Biochemist: The site on this biotin synthase from Thermococcaceae features a lysine projecting from an otherwise largely hydrophobic stretch of helix. We start with a nanobody, numbered sequentially rather than by an antibody scheme.

Target: MEIEEYVRLAKPGEIVLVEYSSLSPYPEIFYKIGEERWERLVVTDFLDSGLHVIRWLKFSGKEIPTEKIKRIKVGGSSRWGKIILDMDPYKDPVVLMINFFKALVSTYKEVPGAIAVTLNHEKLLARYDYDPYLLNEVLAVPTTLIGNPLRTAFVFMNYELTEKRYLALFEEIATRVLRVQDDGTVKVLKSINLEEEGLEMKVVK

Starting nanobody: QVQLVESGGGLVQAGGSLRLSCAASGSFTSIYVTGWYRQAPGKQRELVAAIFMNMKTYYADSVKGRFTLSRDNAKNTVYLQMNSLKPEDTAVYYCNVMSDEDYWGQGTQVTVSS

Modelled complex:
Amino acid sequence: MEIEEYVRLAKPGEIVLVEYSSLSPYPEIFYKIGEERWERLVVTDFLDSGLHVIRWLKFSGKEIPTEKIKRIKVGGSSRWGKIILDMDPYKDPVVLMINFFKALVSTYKEVPGAIAVTLNHEKLLARYDYDPYLLNEVLAVPTTLIGNPLRTAFVFMNYELTEKRYLALFEEIATRVLRVQDDGTVKVLKSINLEEEGLEMKVVK
Amino acid sequence: QVQLVESGGGLVQAGGSLRLSCAASGSFTSIYVTGWYRQAPGKQRELVAAIFMNMKTYYADSVKGRFTLSRDNAKNTVYLQMNSLKPEDTAVYYCNVMSDEDYWGQGTQVTVSS
């Protein structure tokens, strides 16, 4: 089974955790999630994490139509995509998370078959030294939205740069967990469809 | 359909107390966050207090220690107990429930005289 087929198995309401190593070609997973359906993407982009992905794909010969991608910008300075909400992560985090949640629900209602992509929320937690209040609110959003048929969610996290206990919390709530390794191997570590566990795929030939 | 009805507002002397109620008609599929907002004339609406699905509570710094939010699930009602009221607490108070939609009440006026 090819990776582009696999990422399309995720049904509305699922949360797919894409955990990757720093040397992995993980931007190719983002490309395969979005190709031929960029207008369905709603990207939550923490601290300019999406800029690296966009630049990597461009250098690899894959220019994407970023103007079709709705972007919720959390910090950073990059201006790519259609920015629908620009959040300052250093303001009151509870108020920000409530406003973020409201914006997500409103956007998903306006985008049929919305595909939610989160780029690297773990960077924000690291900046706050894993503040318990912020951690609880960041976990509440995905938990609240699991099963919500308005969107299919893909959460990208660097597993080498994420504390193991924090990574495990996201692994627990995800309906599927994909691990992208240095050599471009993608392993299915967890799936609601148990016969998929242990599958290995390649990002690029 | 869900409707939210606030009650318990009114005129009170500084230092006094009021209890706001927000009663919901209908049922929710899931309640993600329930809260009270306020808006004084010429100012933006601000979050005052909230209770999340995991039962954690939030209070704005300006009301912490004076206001207490509680929920009665059997009555489908959320309360805001407001003690030690100050003239700067004068505002229209709105109940908000975020569920499958963003539901708002019509508001109840709280006026604190000096």
């Amino acid at each position: 089974m090819e990776i582009e087929e696999y990422v399309r198995l995720a049904k509305p309401g699922e949360i797919v955790l894409v955990e990757y190593s720093s040397l992995s070609p993980y931007p190719e997973i983002f490309y395969k999630i979005g190709e031929e359906r960029w207008e369905r993407l709603v990207v939550t982009d923490f601290l300019d994490s999406g800029l690296h992905v966009i630049r990597w794909l461009k250098f690899s010969g894959k220019e994407i139509p970023t103007e079709k991608i709705k972007r919720i910008k959390v910090g950073g300075s990059s201006r790519w995509g259609k920015i629908i909400l620009d959040m300052d992560p250093y303001k009151d985090p509870v108020v920000l998370m409530i406003n973020f949640f409201k914006a997500l629900v409103s956007t998903y209602k306006e985008v049929p078959g919305a595909i939610a992509v989160t780029l690297n929320h773990e960077k924000l937690l690291a900046r706050y030294d894993y503040d318990p209040y912020l951690l609880n609110e960041v976990l509440a959003v995905p938990t609240t939205l699991i099963g919500n048929p308005l969107r299919t969610a893909f959460v990208f996290m660097n597993y080498e740069l994420t504390e193991k206990r924090y990574l495990a919390l996201f692994e627990e709530i995800a309906t599927r967990v994909l691990r992208v390794q240095d050599d471009g191997t993608v392993k299915v570590l967890k799936s609601i469809n148990l016969e998929e566990e242990g599958l290995e795929m390649k990002v690029v030939k | 359909q869900v409707q939210l009805v606030e009650s318990g507002g009114g005129l009170v002397q500084a230092g006094g107390s009021l209890r706001l109620s927000c009663a919901a008609s209908g049922s929710f599929t899931s309640i993600y966050v329930t809260g009270w907002y306020r808006q004084a004339p010429g100012k933006q609406r601000e979050l005052v207090a909230a209770i999340f699905m995991n039962m954690k509570t939030y209070y704005a710094d300006s009301v912490k220690g004076r206001f207490t939010l509680s929920r009665d699930n059997a009555k489908n009602t959320v309360y805001l107990q407001m003690n030690s009221l100050k003239p700067e607490d004068t505002a229209v108070y709105y109940c908000n429930v975020m569920s499958d939609e963003d539901y708002w009440g019509q508001g109840t006026q709280v006026t604190v005289s000096s």

Structural biologist: That is the target's Lys102, which meets nanobody Tyr37, Asn96, Met98 and Asp102. All structures and effects on binding here are computed, not measured. Substitutions are always in the nanobody, and each design is compared with the parent sequence, the best so far.

Biochemist: What does Tyr32His do? That CDR1 tyrosine rests on target Thr144.

Structural biologist: It ranks lower, with no reliable pose. The smaller, more polar ring may pack less well.

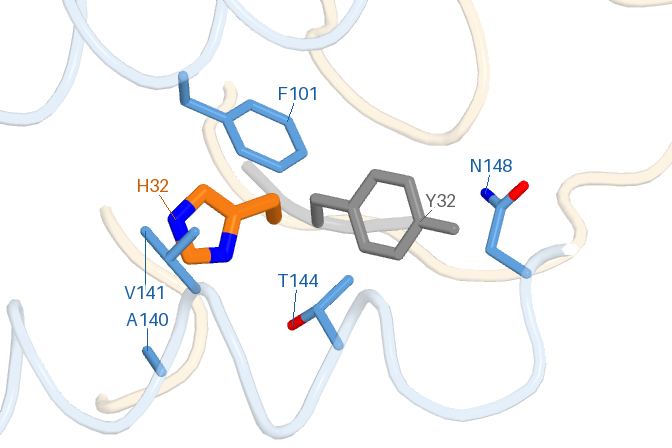
Tyr32His near target Phe101 and Thr144, with the old side chain gray, the new one orange and target residues blue. Only one of the repeated predictions is pictured each time, with dashes for its possible hydrogen bonds; the text counts only contacts that most of the models share.

Biochemist: In CDR3, Asn96 hydrogen-bonds to target Lys102, and Glu101 forms a salt bridge with target Lys109. What about Asn96Gly + Glu101Ser?

Structural biologist: The calculation strongly disfavors it. The pose is uncertain, but weakening both lysine pairings could be costly.

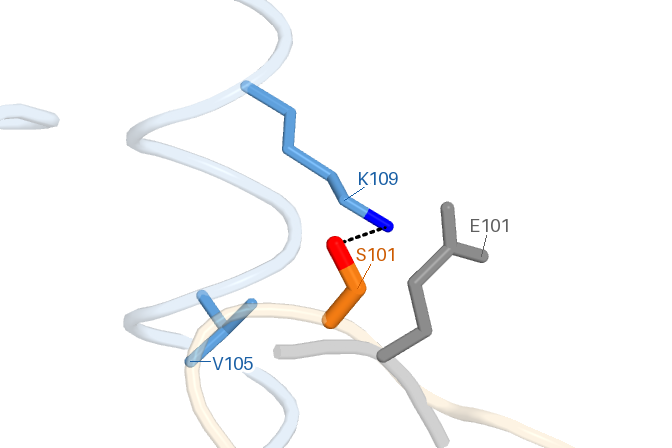
Glu101Ser with target Val105 and Lys109.

Biochemist: And Tyr32Asp + Tyr58Trp? Tyr58, in CDR2, hydrogen-bonds to target Asp92 and lies against target Val94.

Structural biologist: A weaker binder is expected, and no dependable pose emerges. Either the charge at 32 or the bulk at 58 might fit poorly.

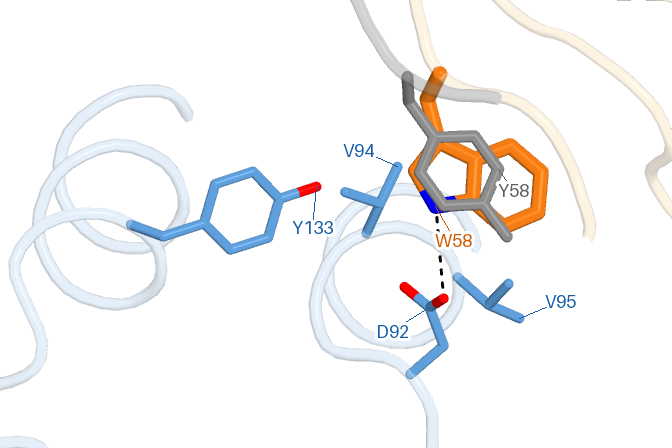
Tyr58Trp with target Asp92, Val94 and Val95.

Biochemist: Tyr32Asp + Val33Ile + Tyr58Phe alters both tyrosines and a valine touching target Ile98.

Structural biologist: It is predicted to be harmful. Without a trustworthy pose, I can only suspect the aspartate again.

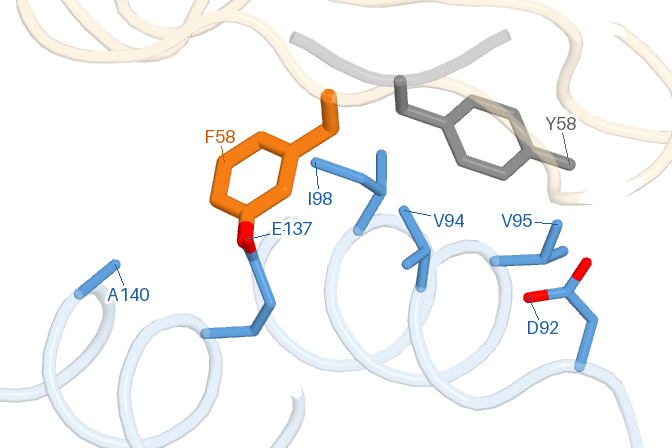
Tyr58Phe with target Asp92, Val94 and Val95.

Biochemist: How about Tyr32Thr + Phe52Ile + Tyr58His? Phe52, in CDR2, covers target Val94 and Ile98.

Structural biologist: This ranks lower, its placement unresolved. Shrinking these aromatic residues may sacrifice hydrophobic contact.

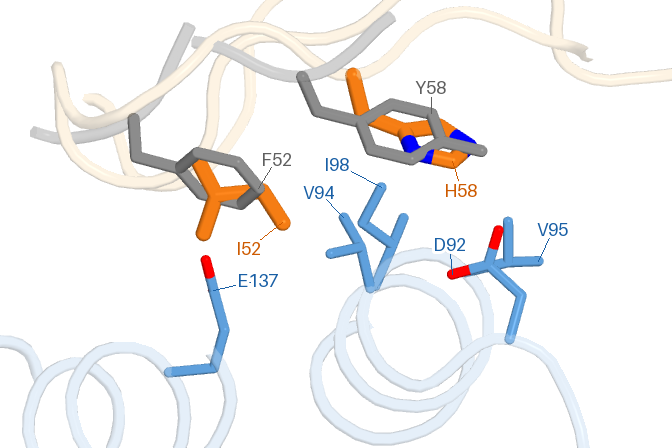
Phe52Ile + Tyr58His with target Asp92, Val94 and Ile98.

Biochemist: And Tyr32Ser + Phe52Tyr + Tyr58Arg, at the same positions?

Structural biologist: It is predicted to destabilize the complex greatly. The pose is unreliable, though added polarity plausibly suits these nonpolar patches badly.

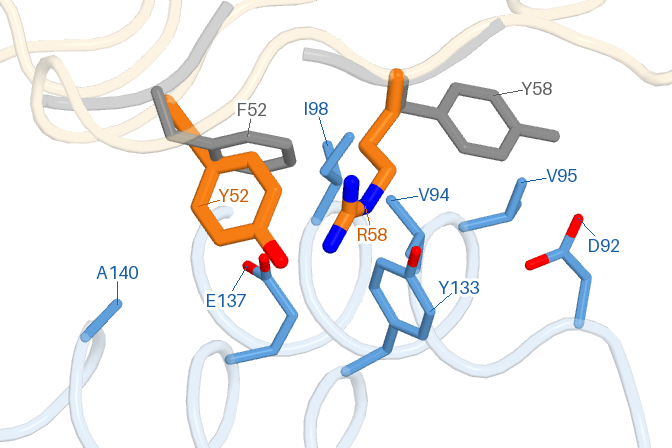
Phe52Tyr + Tyr58Arg, laid onto the parent's pose, with target Asp92, Val94 and Ile98.

Biochemist: What of Tyr32Phe + Asp100Ser + Glu101Ser? Asp100 has a backbone hydrogen bond to target Lys109, the partner of Glu101.

Structural biologist: Together they are predicted to be harmless but no help, so the parent stays. Phe32 reaches target Phe101, Ala140 and Thr144. Ser101 hydrogen-bonds to target Lys109, while Ser100 only grazes the surface. Gains and losses may cancel, and the salt bridge looks dispensable here.

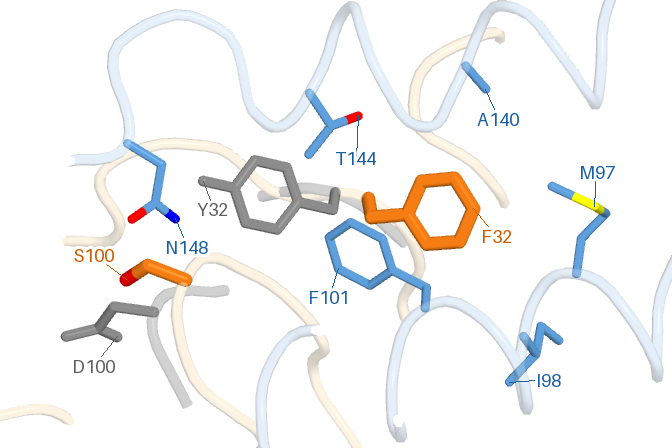
Tyr32Phe + Asp100Ser with target Phe101, Ala140, Thr144 and Asn148.

Biochemist: Ala50, in CDR2, just brushes target Ile98. What if it changes along with Phe52 and Glu101, in Ala50Thr + Phe52Ser + Glu101Gln?

Structural biologist: The calculation disfavors that and gives no firm pose. Serine may leave target Val94 and Ile98 poorly covered.

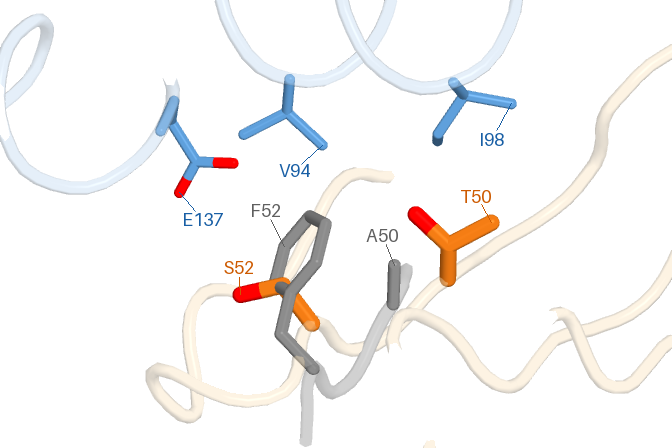
Ala50Thr + Phe52Ser with target Val94 and Ile98.

Biochemist: And Tyr32Phe + Met53Lys + Asp100Gln? Met53, in CDR2, shares target Thr144 with Tyr32.

Structural biologist: It ranks higher and becomes the parent sequence. The pose shifts, settling Phe32 among target Met97, Phe101, Ala140, Val141 and Thr144. Gln100 hydrogen-bonds to the target's loop at Ile146 and Asn148, while Lys53 has no steady partner. A ring without a hydroxyl probably suits that hydrophobic patch, but Phe32 brought no net gain earlier, so credit goes to the combination.

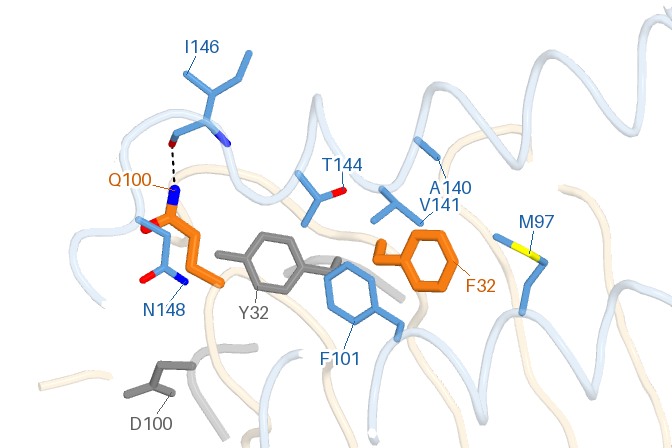
Tyr32Phe + Asp100Gln with target Met97, Phe101, Thr144, Ile146 and Asn148.

Biochemist: What does Lys56Met + Met98Leu do? Lys56 touches target Val94, and Met98 lies on target Phe101 and Lys102.

Structural biologist: The pair is predicted to stabilize the complex, and both carry forward. Leu98 keeps the same partners, while Met56 adds target Tyr133 and Glu137. An uncharged chain may sit better beside the valine, though neither substitution is isolated.

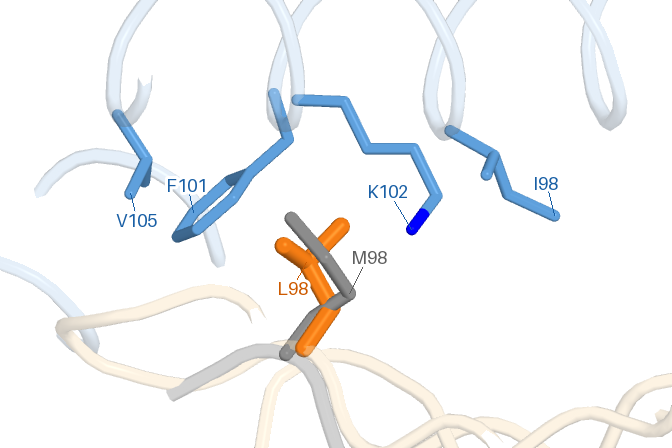
Met98Leu with target Ile98, Phe101 and Lys102.

Biochemist: Asn54, in CDR2, hydrogen-bonds to target Glu137. What about Asn54Tyr?

Structural biologist: It is expected to be a stronger binder and is the new parent. Tyr54 lies across target Asn136, Glu137 and Ala140, and the backbone at nanobody positions 53 and 54 hydrogen-bonds to that glutamate. The broad ring probably helps seat the loop against the helix.

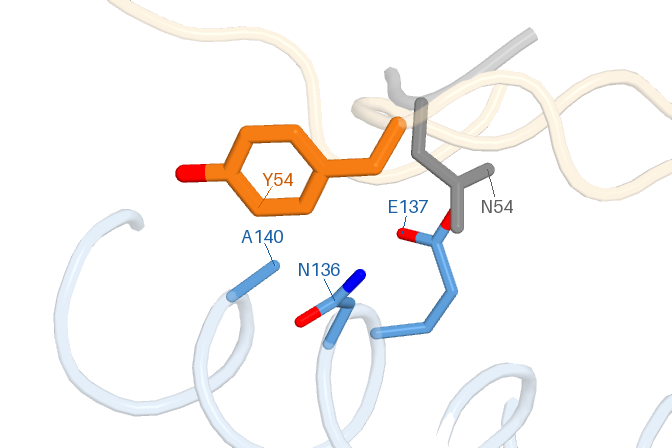
Asn54Tyr with target Asn136, Glu137 and Ala140.

Biochemist: Then Tyr54Pro + Tyr58Phe + Leu98Ala? Besides changing that ring and the leucine, it alters Tyr58, now on target Val94 and Val95.

Structural biologist: It ranks far lower. Phe58 keeps its contacts, but Pro54 retains only target Asn136, and Ala98 only target Phe101. Proline cannot donate a backbone hydrogen bond, which may help unseat the loop.

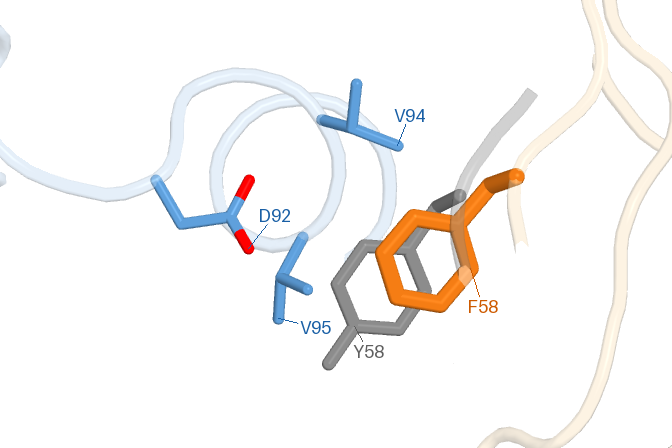
Tyr58Phe with target Asp92, Val94 and Val95.

Biochemist: And Lys53His + Asn96Glu + Leu98Tyr? Lys53 now touches target Glu137 and Ala140, and the others meet target Lys102.

Structural biologist: That is predicted to be very harmful. His53 and Tyr98 keep their partners, and Glu96 even forms a salt bridge with target Lys102. Gln100 loses hydrogen bonds, but the contacts hardly explain so large a drop.

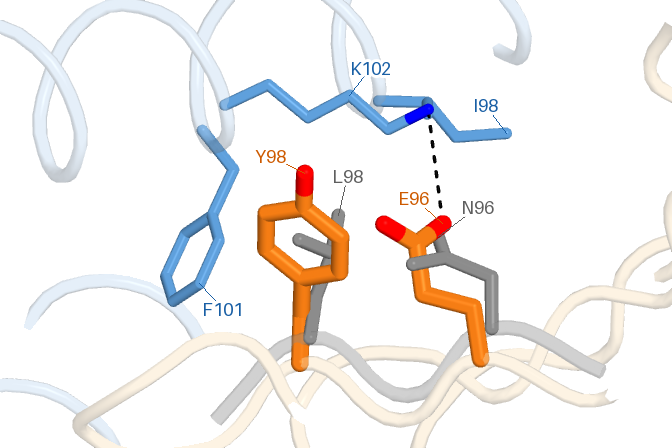
Asn96Glu + Leu98Tyr with target Ile98, Phe101 and Lys102.

Biochemist: How does Phe32Leu + Tyr54Asp + Tyr58Arg fare, replacing the rings on target Phe101, Glu137 and Val94, respectively?

Structural biologist: A much weaker binder is expected. Arg58 gains a hydrogen bond to target Tyr133, but Leu32 keeps only target Phe101 and Thr144, and Asp54 has no lasting contact. Target Glu137 may repel the aspartate, and the neighboring backbone bonds to it disappear.

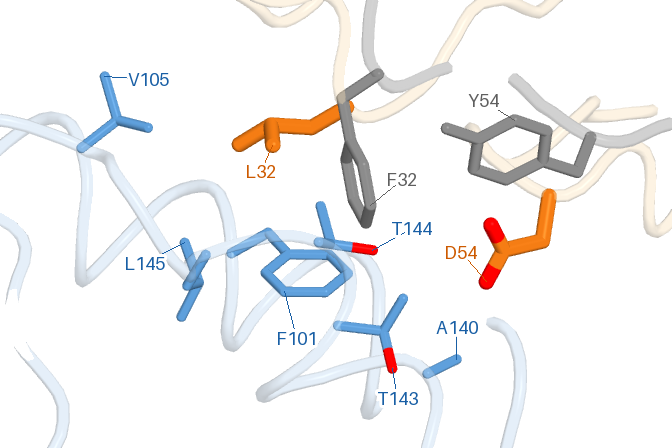
Phe32Leu + Tyr54Asp, with the parent laid onto the new pose, near target Phe101, Ala140 and Thr144.

Biochemist: What about Tyr54Ile + Ser99Phe? The tyrosine spans target Asn136 to Ala140, while Ser99 skims target Phe101 and Thr144.

Structural biologist: It is heavily disfavored by the calculation. Phe99 still makes little contact. Ile54 touches target Tyr133, Asn136 and Glu137, but misses target Ala140 and loses the backbone bond. Hydrophobicity may be insufficient without a flat ring, though Phe99 could share the blame.

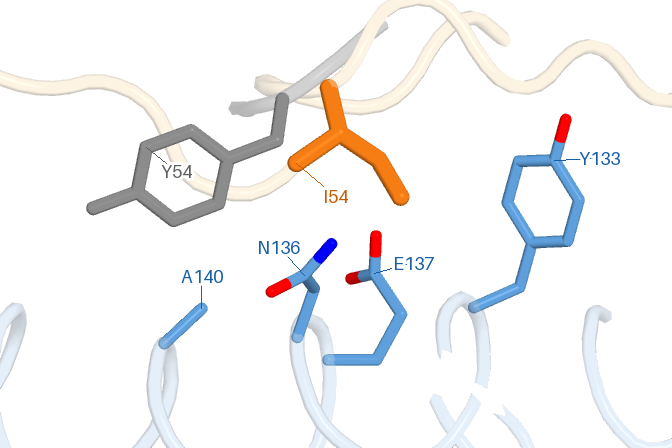
Tyr54Ile with target Tyr133, Asn136, Glu137 and Ala140.

Biochemist: And Val33Ala + Phe52Leu + Met55Gly? Val33 touches target Ile98, Phe52 covers target Val94, Met97, Ile98 and Glu137, and the Met55 backbone bonds to that glutamate.

Structural biologist: These are predicted to be helpful and are kept. Each position retains its partners, so contacts leave the gain unexplained. Smaller side chains might ease crowding.

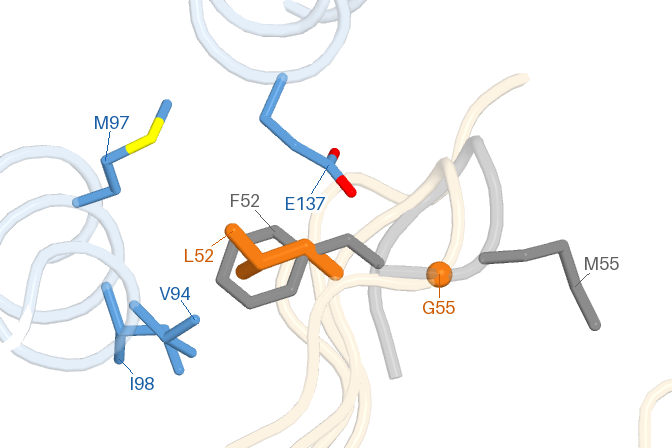
Phe52Leu + Met55Gly with target Val94, Met97, Ile98 and Glu137.

Biochemist: Which design is best overall?

Structural biologist: That last one, which ranks far higher than the start and has a confidently predicted interface.

Final nanobody: QVQLVESGGGLVQAGGSLRLSCAASGSFTSIFATGWYRQAPGKQRELVAAILKYGMTYYADSVKGRFTLSRDNAKNTVYLQMNSLKPEDTAVYYCNVLSQEDYWGQGTQVTVSS

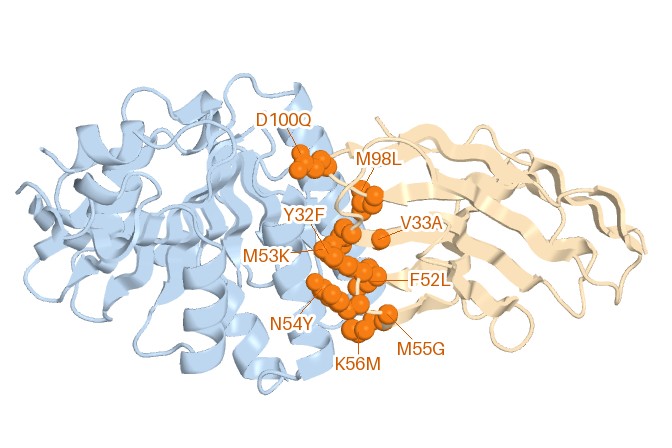
The final complex, with the target pale blue, the nanobody pale orange and side chains that differ from the start as orange spheres.

Biochemist: So what does this target want?

Structural biologist: The predictions favor hydrophobic packing bordered by hydrogen bonds. Nanobody Phe32 fills the patch around target Phe101, while Ala33, Leu52, Met56 and Tyr58 cover the area around target Val94 and Ile98. Nanobody Tyr54, the only substitution favored in isolation, lies along a helix where backbone from nanobody positions 53 to 56 bonds to target Glu137. Target Lys102 takes a polar Asn96, an acidic Asp102 and a nonpolar Leu98 from the nanobody, whose Gln100 bonds to target backbone at Thr144 and Ile146.

The calculations argue against small or polar replacements at nanobody position 32, serine or tyrosine at 52, and proline, aspartate or isoleucine at 54, although most of that evidence comes from combined substitutions.